# Changes to a minibinder against a DUF7673 domain-containing protein

The target is a DUF7673 domain-containing protein from Paraburkholderia.

Target sequence: MSTHDPFAAFMNKVLRGYPHNQSLIDEGRVALRRLYEFALGDTGESCVIAMVLLGLYDATRFPLPVQELRMLDRTLIDDVLRVLRMDLLAGSANIHHYFWGGEKIFEHLAKFWDFGE

Starting binder: SREFIESLSDEEFEELLKMVEDYQEIMENKYQELREEGADSEESSKGMKKVYREFLKEHGYTSKEFVRLYLDVMEVAQERENNQ

This is the structural model for those sequences.
């Protein structure tokens, strides 16, 4: 029924005029998974990635000093940007909803690093 | 892999889920122990990472391998819950 609706066709065109939401979500979820795997490391970069993810999860508890991103190598910053594009441009849900069981997963990361909240 | 997890019987998956839950309990218990000891954030984080590394060594996983397994198991568990 709505496949011939001119307004629906227009709205689809508008959404395609901004970055494709589904493509952003698909790329962002894969990047998010890679970043989480990296965040359970023990390097300075792992610490920064953990701060990024927790900051997107709960900025009140986990403020992110944005300048810390400058220490990330190119591959890591590219994945951070993919997650940010998903979260800011395509997402209608908080970042932990892109993981199944996501609240538990993010709270585990918070305890792993224990940033002194 | 995700395909491996999806191929398991219900009983086999429940055993794997139990291992993941036991891991979570080990880490939670260590976290509470460190807080009771009055460890500061740096001491607590180091203690948590030590227990994590010991768990990986005991089971023969790299961190990347275990995290992938952990995330795959959690994903399948949620899907089974959603289908009920």

All structures and changes in binding described here are computed predictions, not measurements.

## Tyrosine in place of Glu28, arginine in place of Lys49, glutamine in place of Lys64

With these changes in binder helices 2, 3 and 4, predicted binding is essentially unchanged. Arg49 keeps lysine's packing and adds a salt bridge to target Asp42, while Tyr28 gives up one to target Lys111. Position 64 makes little contact either way. Gain and loss may cancel, and the starting design remains the reference.

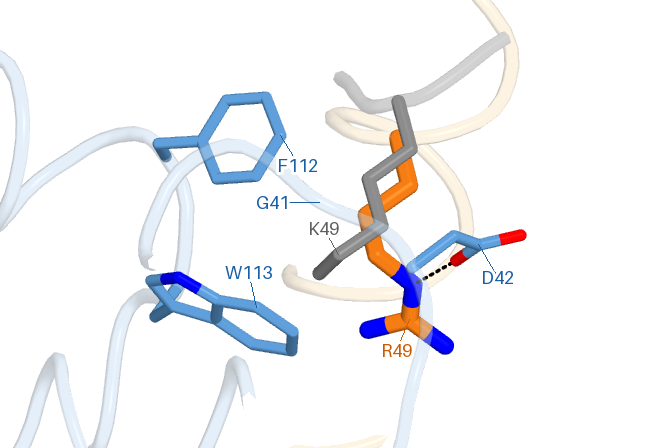
Arginine (orange) in place of binder Lys49 (gray), with target Gly41, Asp42, Phe112 and Trp113 (blue). In every panel, a dashed line is a polar contact in that particular model; the text counts only contacts that most of the models share.

## Arginine in place of Glu75

This helix 4 candidate is expected to be a weaker binder and is dropped. Glu75 packs against target Trp100, but arginine yields no reliable model of the complex. A longer, positive side chain may fit poorly near target Arg29 and Arg33.

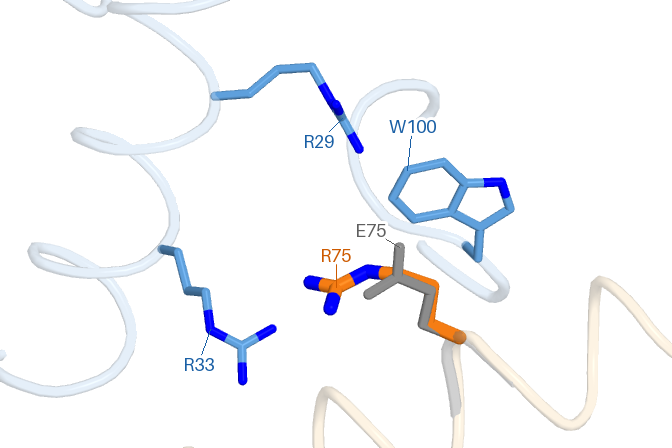
Arginine in place of Glu75, overlaid on the reference pose, with target Arg29, Arg33 and Trp100.

## Asparagine in place of Asp72

Removing this helix 4 charge is predicted to be tolerated. The salt bridge to target Arg33 becomes a hydrogen bond, suggesting that a neutral polar partner suffices. The reference keeps aspartate.

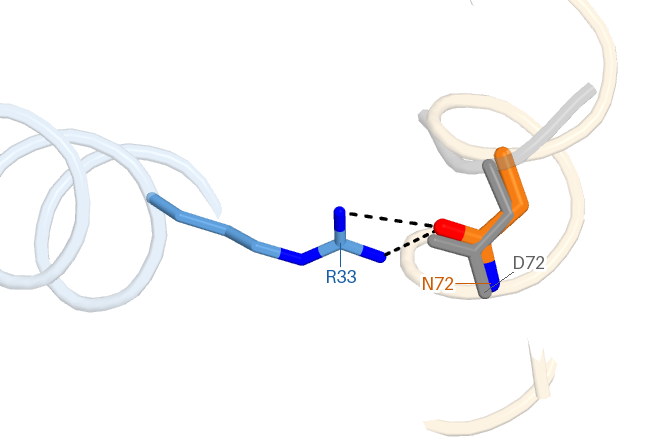
Asparagine in place of Asp72, with target Arg33.

## Leucine in place of Gln78

Predicted binding stays about level with leucine at this helix 4 position. Like glutamine, it rests on target Trp100, and it also reaches Gly101, without evident benefit. Glutamine is retained.

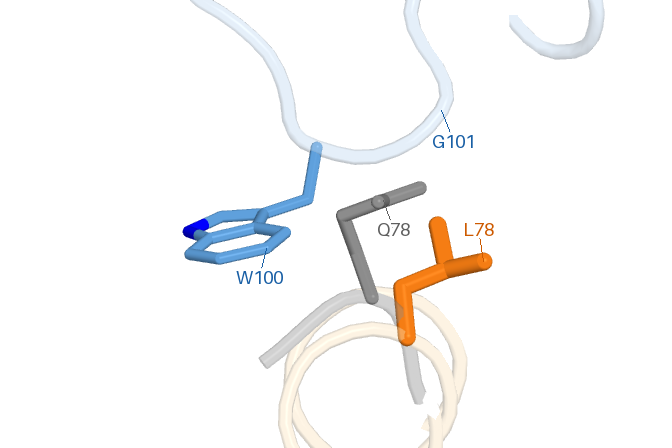
Leucine in place of Gln78, with target Trp100 and Gly101.

## Glutamine in place of Tyr31

This helix 2 change is predicted to destabilize the complex severely and is discarded. Tyr31 lies against target Lys111, whereas the candidate cannot be placed with confidence. The ring probably offers the lysine's hydrocarbon chain a broad surface that glutamine lacks.

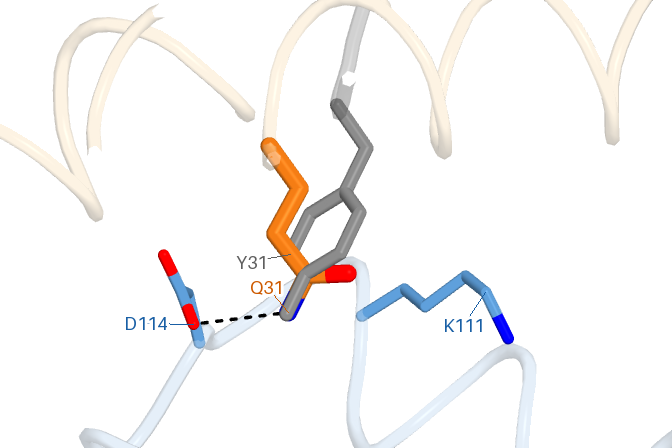
Glutamine in place of Tyr31, with target Lys111 and Asp114.

## Leucine in place of Val67

Predicted binding is reduced by this enlargement in helix 4. Valine nestles against target Tyr36, Glu37 and Leu40; with leucine, the binding arrangement is uncertain. The site may be too tight for a longer side chain, and valine stays.

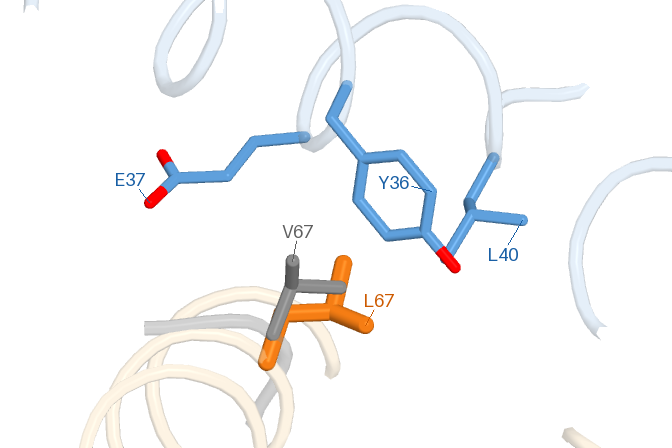
Leucine in place of Val67, with target Tyr36, Glu37 and Leu40.

## Asparagine in place of Met48

Asparagine in helix 3 leaves predicted binding much as it was. Methionine's packing on target Phe112 gives way to contact with Lys111, including a hydrogen bond to its backbone, which may compensate. The change is not adopted.

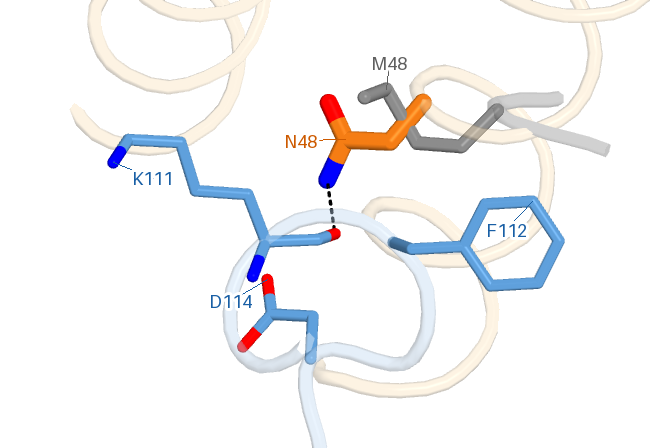
Asparagine in place of Met48, with target Lys111, Phe112 and Asp114.

## Threonine in place of Ser44, phenylalanine in place of Leu71

Together, these changes in helices 3 and 4 are predicted to stabilize the complex, and the candidate becomes the reference. Phe71 preserves leucine's contacts with target Arg33, Tyr36 and Ile105 and extends to Phe99. Thr44 still touches target Asp114 but loses serine's hydrogen bond, while binder Tyr31 gains one to that aspartate. Fuller filling of a largely hydrophobic pocket is a plausible explanation, although neither change is tested alone.

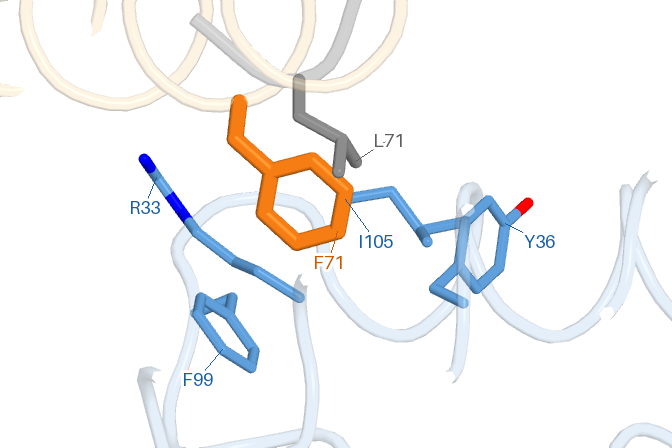
Phenylalanine in place of Leu71, with target Arg33, Tyr36, Phe99 and Ile105.

## Leucine in place of Lys49

With leucine in helix 3, the candidate is expected to be a stronger binder and is carried forward. Lysine packs on target Asp42, Phe112 and Trp113; leucine exchanges Trp113 for Gly41. Since the earlier arginine-containing candidate formed a salt bridge here without net gain, compact nonpolar packing seems more useful than charge.

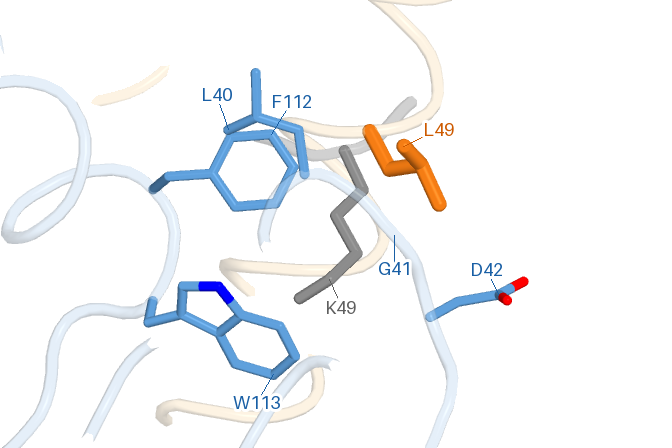
Leucine in place of Lys49, with target Leu40, Gly41, Asp42, Phe112 and Trp113.

## Glutamine in place of Glu28, arginine in place of Tyr31, lysine in place of Arg35

These helix 2 changes are predicted to be highly damaging and are not kept. In the reference, Glu28 pairs with target Lys111, Tyr31 contacts Lys111 and Asp114, and Arg35 only grazes Glu117. No dependable pose emerges for the candidate. Losing the tyrosine ring is a likely contributor, given the glutamine result at position 31, but the effects cannot be separated.

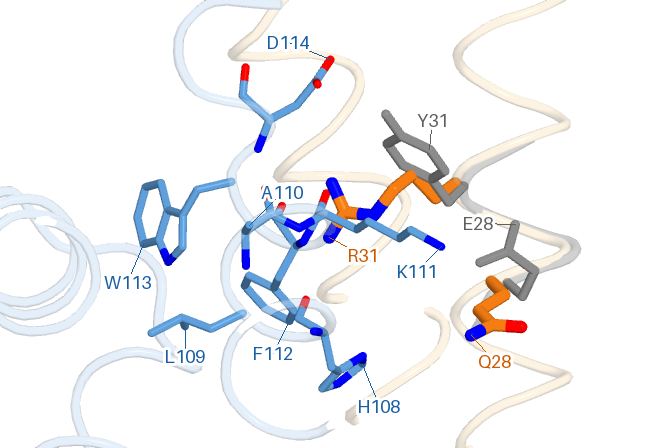
Arginine in place of Tyr31 and glutamine in place of Glu28, overlaid on the reference pose, with target His108 through Asp114.

## Valine in place of Met27, tyrosine in place of Glu75

Predicted binding is sharply reduced by this pair in helices 2 and 4, so the reference stands. Met27 packs against target His108 and Phe112, and Glu75 by now forms a salt bridge with target Arg29 beside Trp100. The candidate's placement is unresolved. Valine may be too short, tyrosine too bulky, or both.

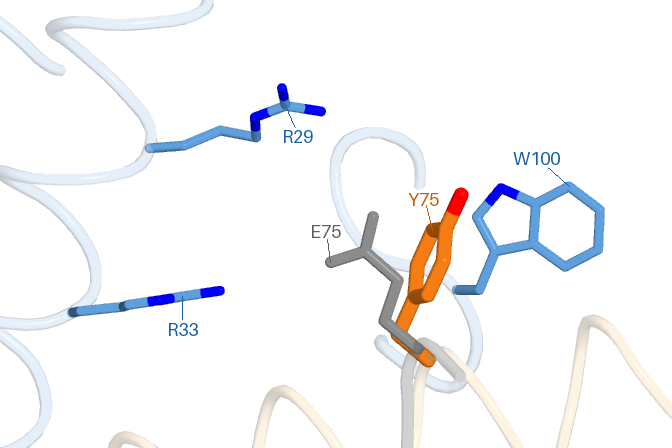
Tyrosine in place of Glu75, with target Arg29, Arg33 and Trp100.

## Tryptophan in place of Glu79

This helix 4 change is predicted to be advantageous and enters the reference. Glutamate packs on target Trp100, whereas tryptophan merely brushes Trp100 and Phe7. Elsewhere, target Asp114 gains a salt bridge with binder Arg35 and loses its hydrogen bond to Tyr31. These contacts do not clearly explain the gain.

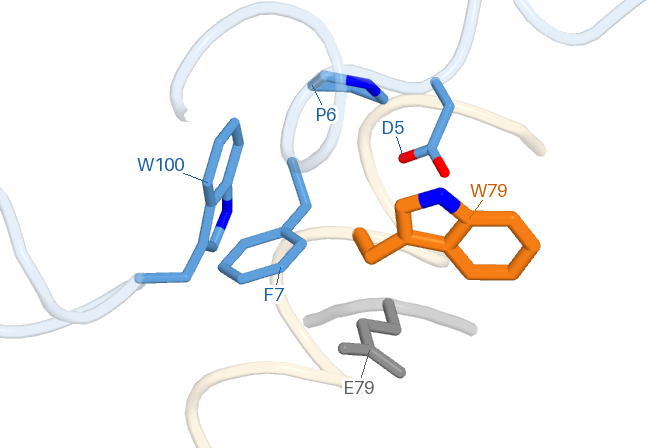
Tryptophan in place of Glu79, with target Asp5, Pro6, Phe7 and Trp100.

## Tyrosine in place of Thr44

A ring at this helix 3 position is predicted to destabilize the complex, and threonine stays. Tyrosine keeps the contact with target Asp114, reaches Trp113 and hydrogen-bonds to the Lys111 backbone. However, binder Ser41 loses its hydrogen bond to Trp113 and Ser45 its packing on Phe112, suggesting that the bulk displaces its neighbors.

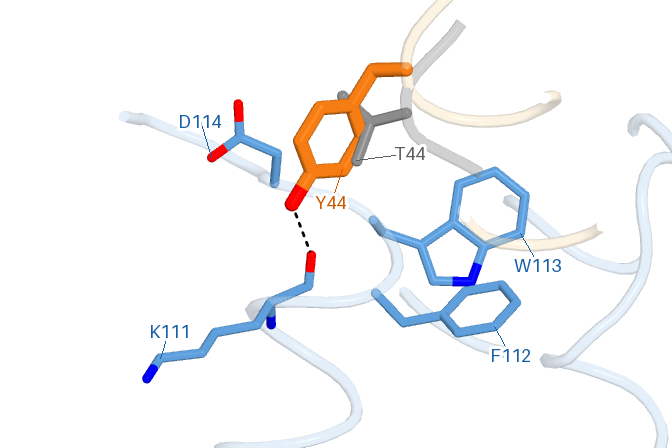
Tyrosine in place of Thr44, with target Lys111 through Asp114.

## Aspartate in place of Arg68

Predicted binding is improved by this charge reversal in helix 4, giving a new reference. Arg68, initially paired with target Glu37, now makes only marginal contact with target Arg33. Aspartate forms a salt bridge with Arg33 and hydrogen-bonds to it through the binder backbone. Replacing like charges with opposite ones probably explains the gain.

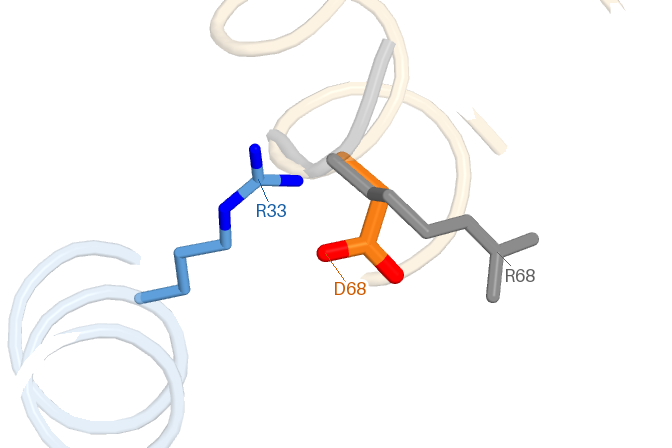
Aspartate in place of Arg68, with target Arg33.

## Valine in place of Leu49, serine in place of Glu75, aspartate in place of Asn82

The candidate combining these changes in helices 3 and 4 is expected to be a stronger binder and replaces the reference. Val49 retains leucine's contacts with target Gly41, Asp42 and Phe112. Ser75 gives up the salt bridge to target Arg29 and packs on Trp100, as do binder Trp79 and the previously unengaged position 82. A small residue at 75 may let the helix settle closer, but no change can be credited individually.

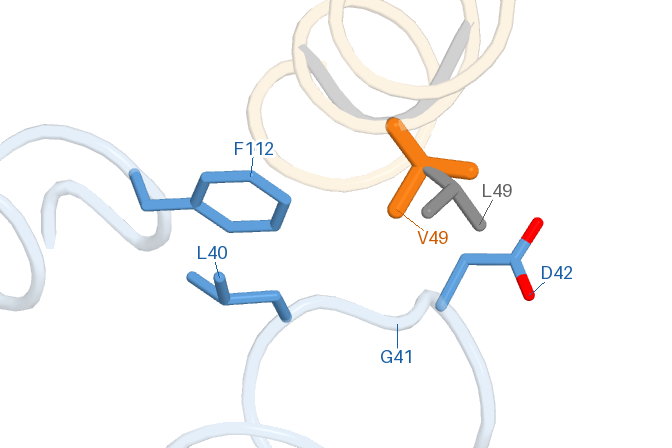
Valine in place of Leu49, with the previous binder overlaid on the new pose and target Leu40, Gly41, Asp42 and Phe112.

## Asparagine in place of Tyr52

This helix 3 change is predicted to be very damaging and is rejected. Tyrosine, which originally lay against target Phe112, here packs on Leu40. Asparagine loses that contact and scarcely reaches Phe112, and binder Asp68 loses its backbone hydrogen bond to Arg33. The ring probably fills hydrophobic space that a short amide cannot.

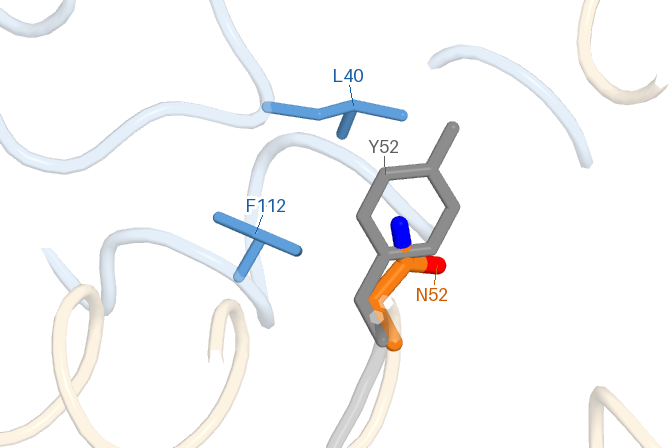
Asparagine in place of Tyr52, with target Leu40 and Phe112.

## Final design and target preferences

The best design carries Thr44, Val49, Asp68, Phe71, Ser75, Trp79 and Asp82. It is expected to be a much stronger binder than the starting design, and its interface is modelled with confidence.

Final binder: SREFIESLSDEEFEELLKMVEDYQEIMENKYQELREEGADSEETSKGMVKVYREFLKEHGYTSKEFVDLYFDVMSVAQWREDNQ

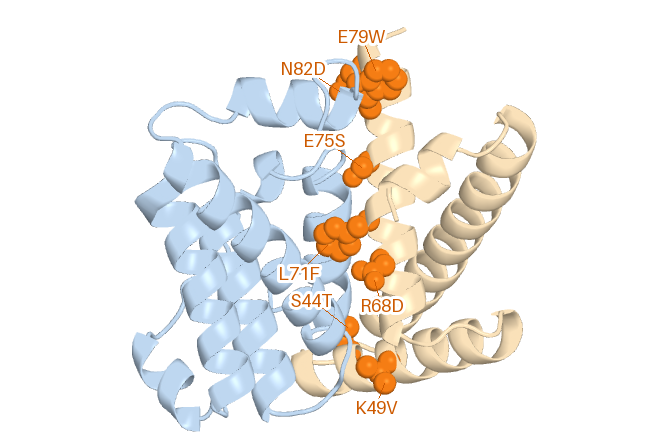
The final complex, with the target pale blue, the binder pale orange and side chains that differ from the start as orange spheres.

Along the target stretch from His108 to Asp114, the predictions favor an aromatic ring at binder position 31 and a small residue at 44, with Tyr23, Met27 and Glu28 supplying further contacts. Against target Leu40 to Asp42, they favor a compact hydrophobic residue at binder position 49 and tyrosine at 52.

On binder helix 4, they favor valine at 67, an acid at 68 facing target Arg33, and phenylalanine at 71, though the last is tested only alongside Thr44. Target Trp100 is best accommodated by tryptophan at 79 with the jointly introduced Ser75 and Asp82. Binder positions 48, 72 and 78 tolerate the alternatives tried.

The predictions argue against replacing Tyr31 or Tyr52 with nonaromatic polar residues, against added bulk at 44, 67 and probably 75, and against arginine at 68 or 75 near the target's own arginines.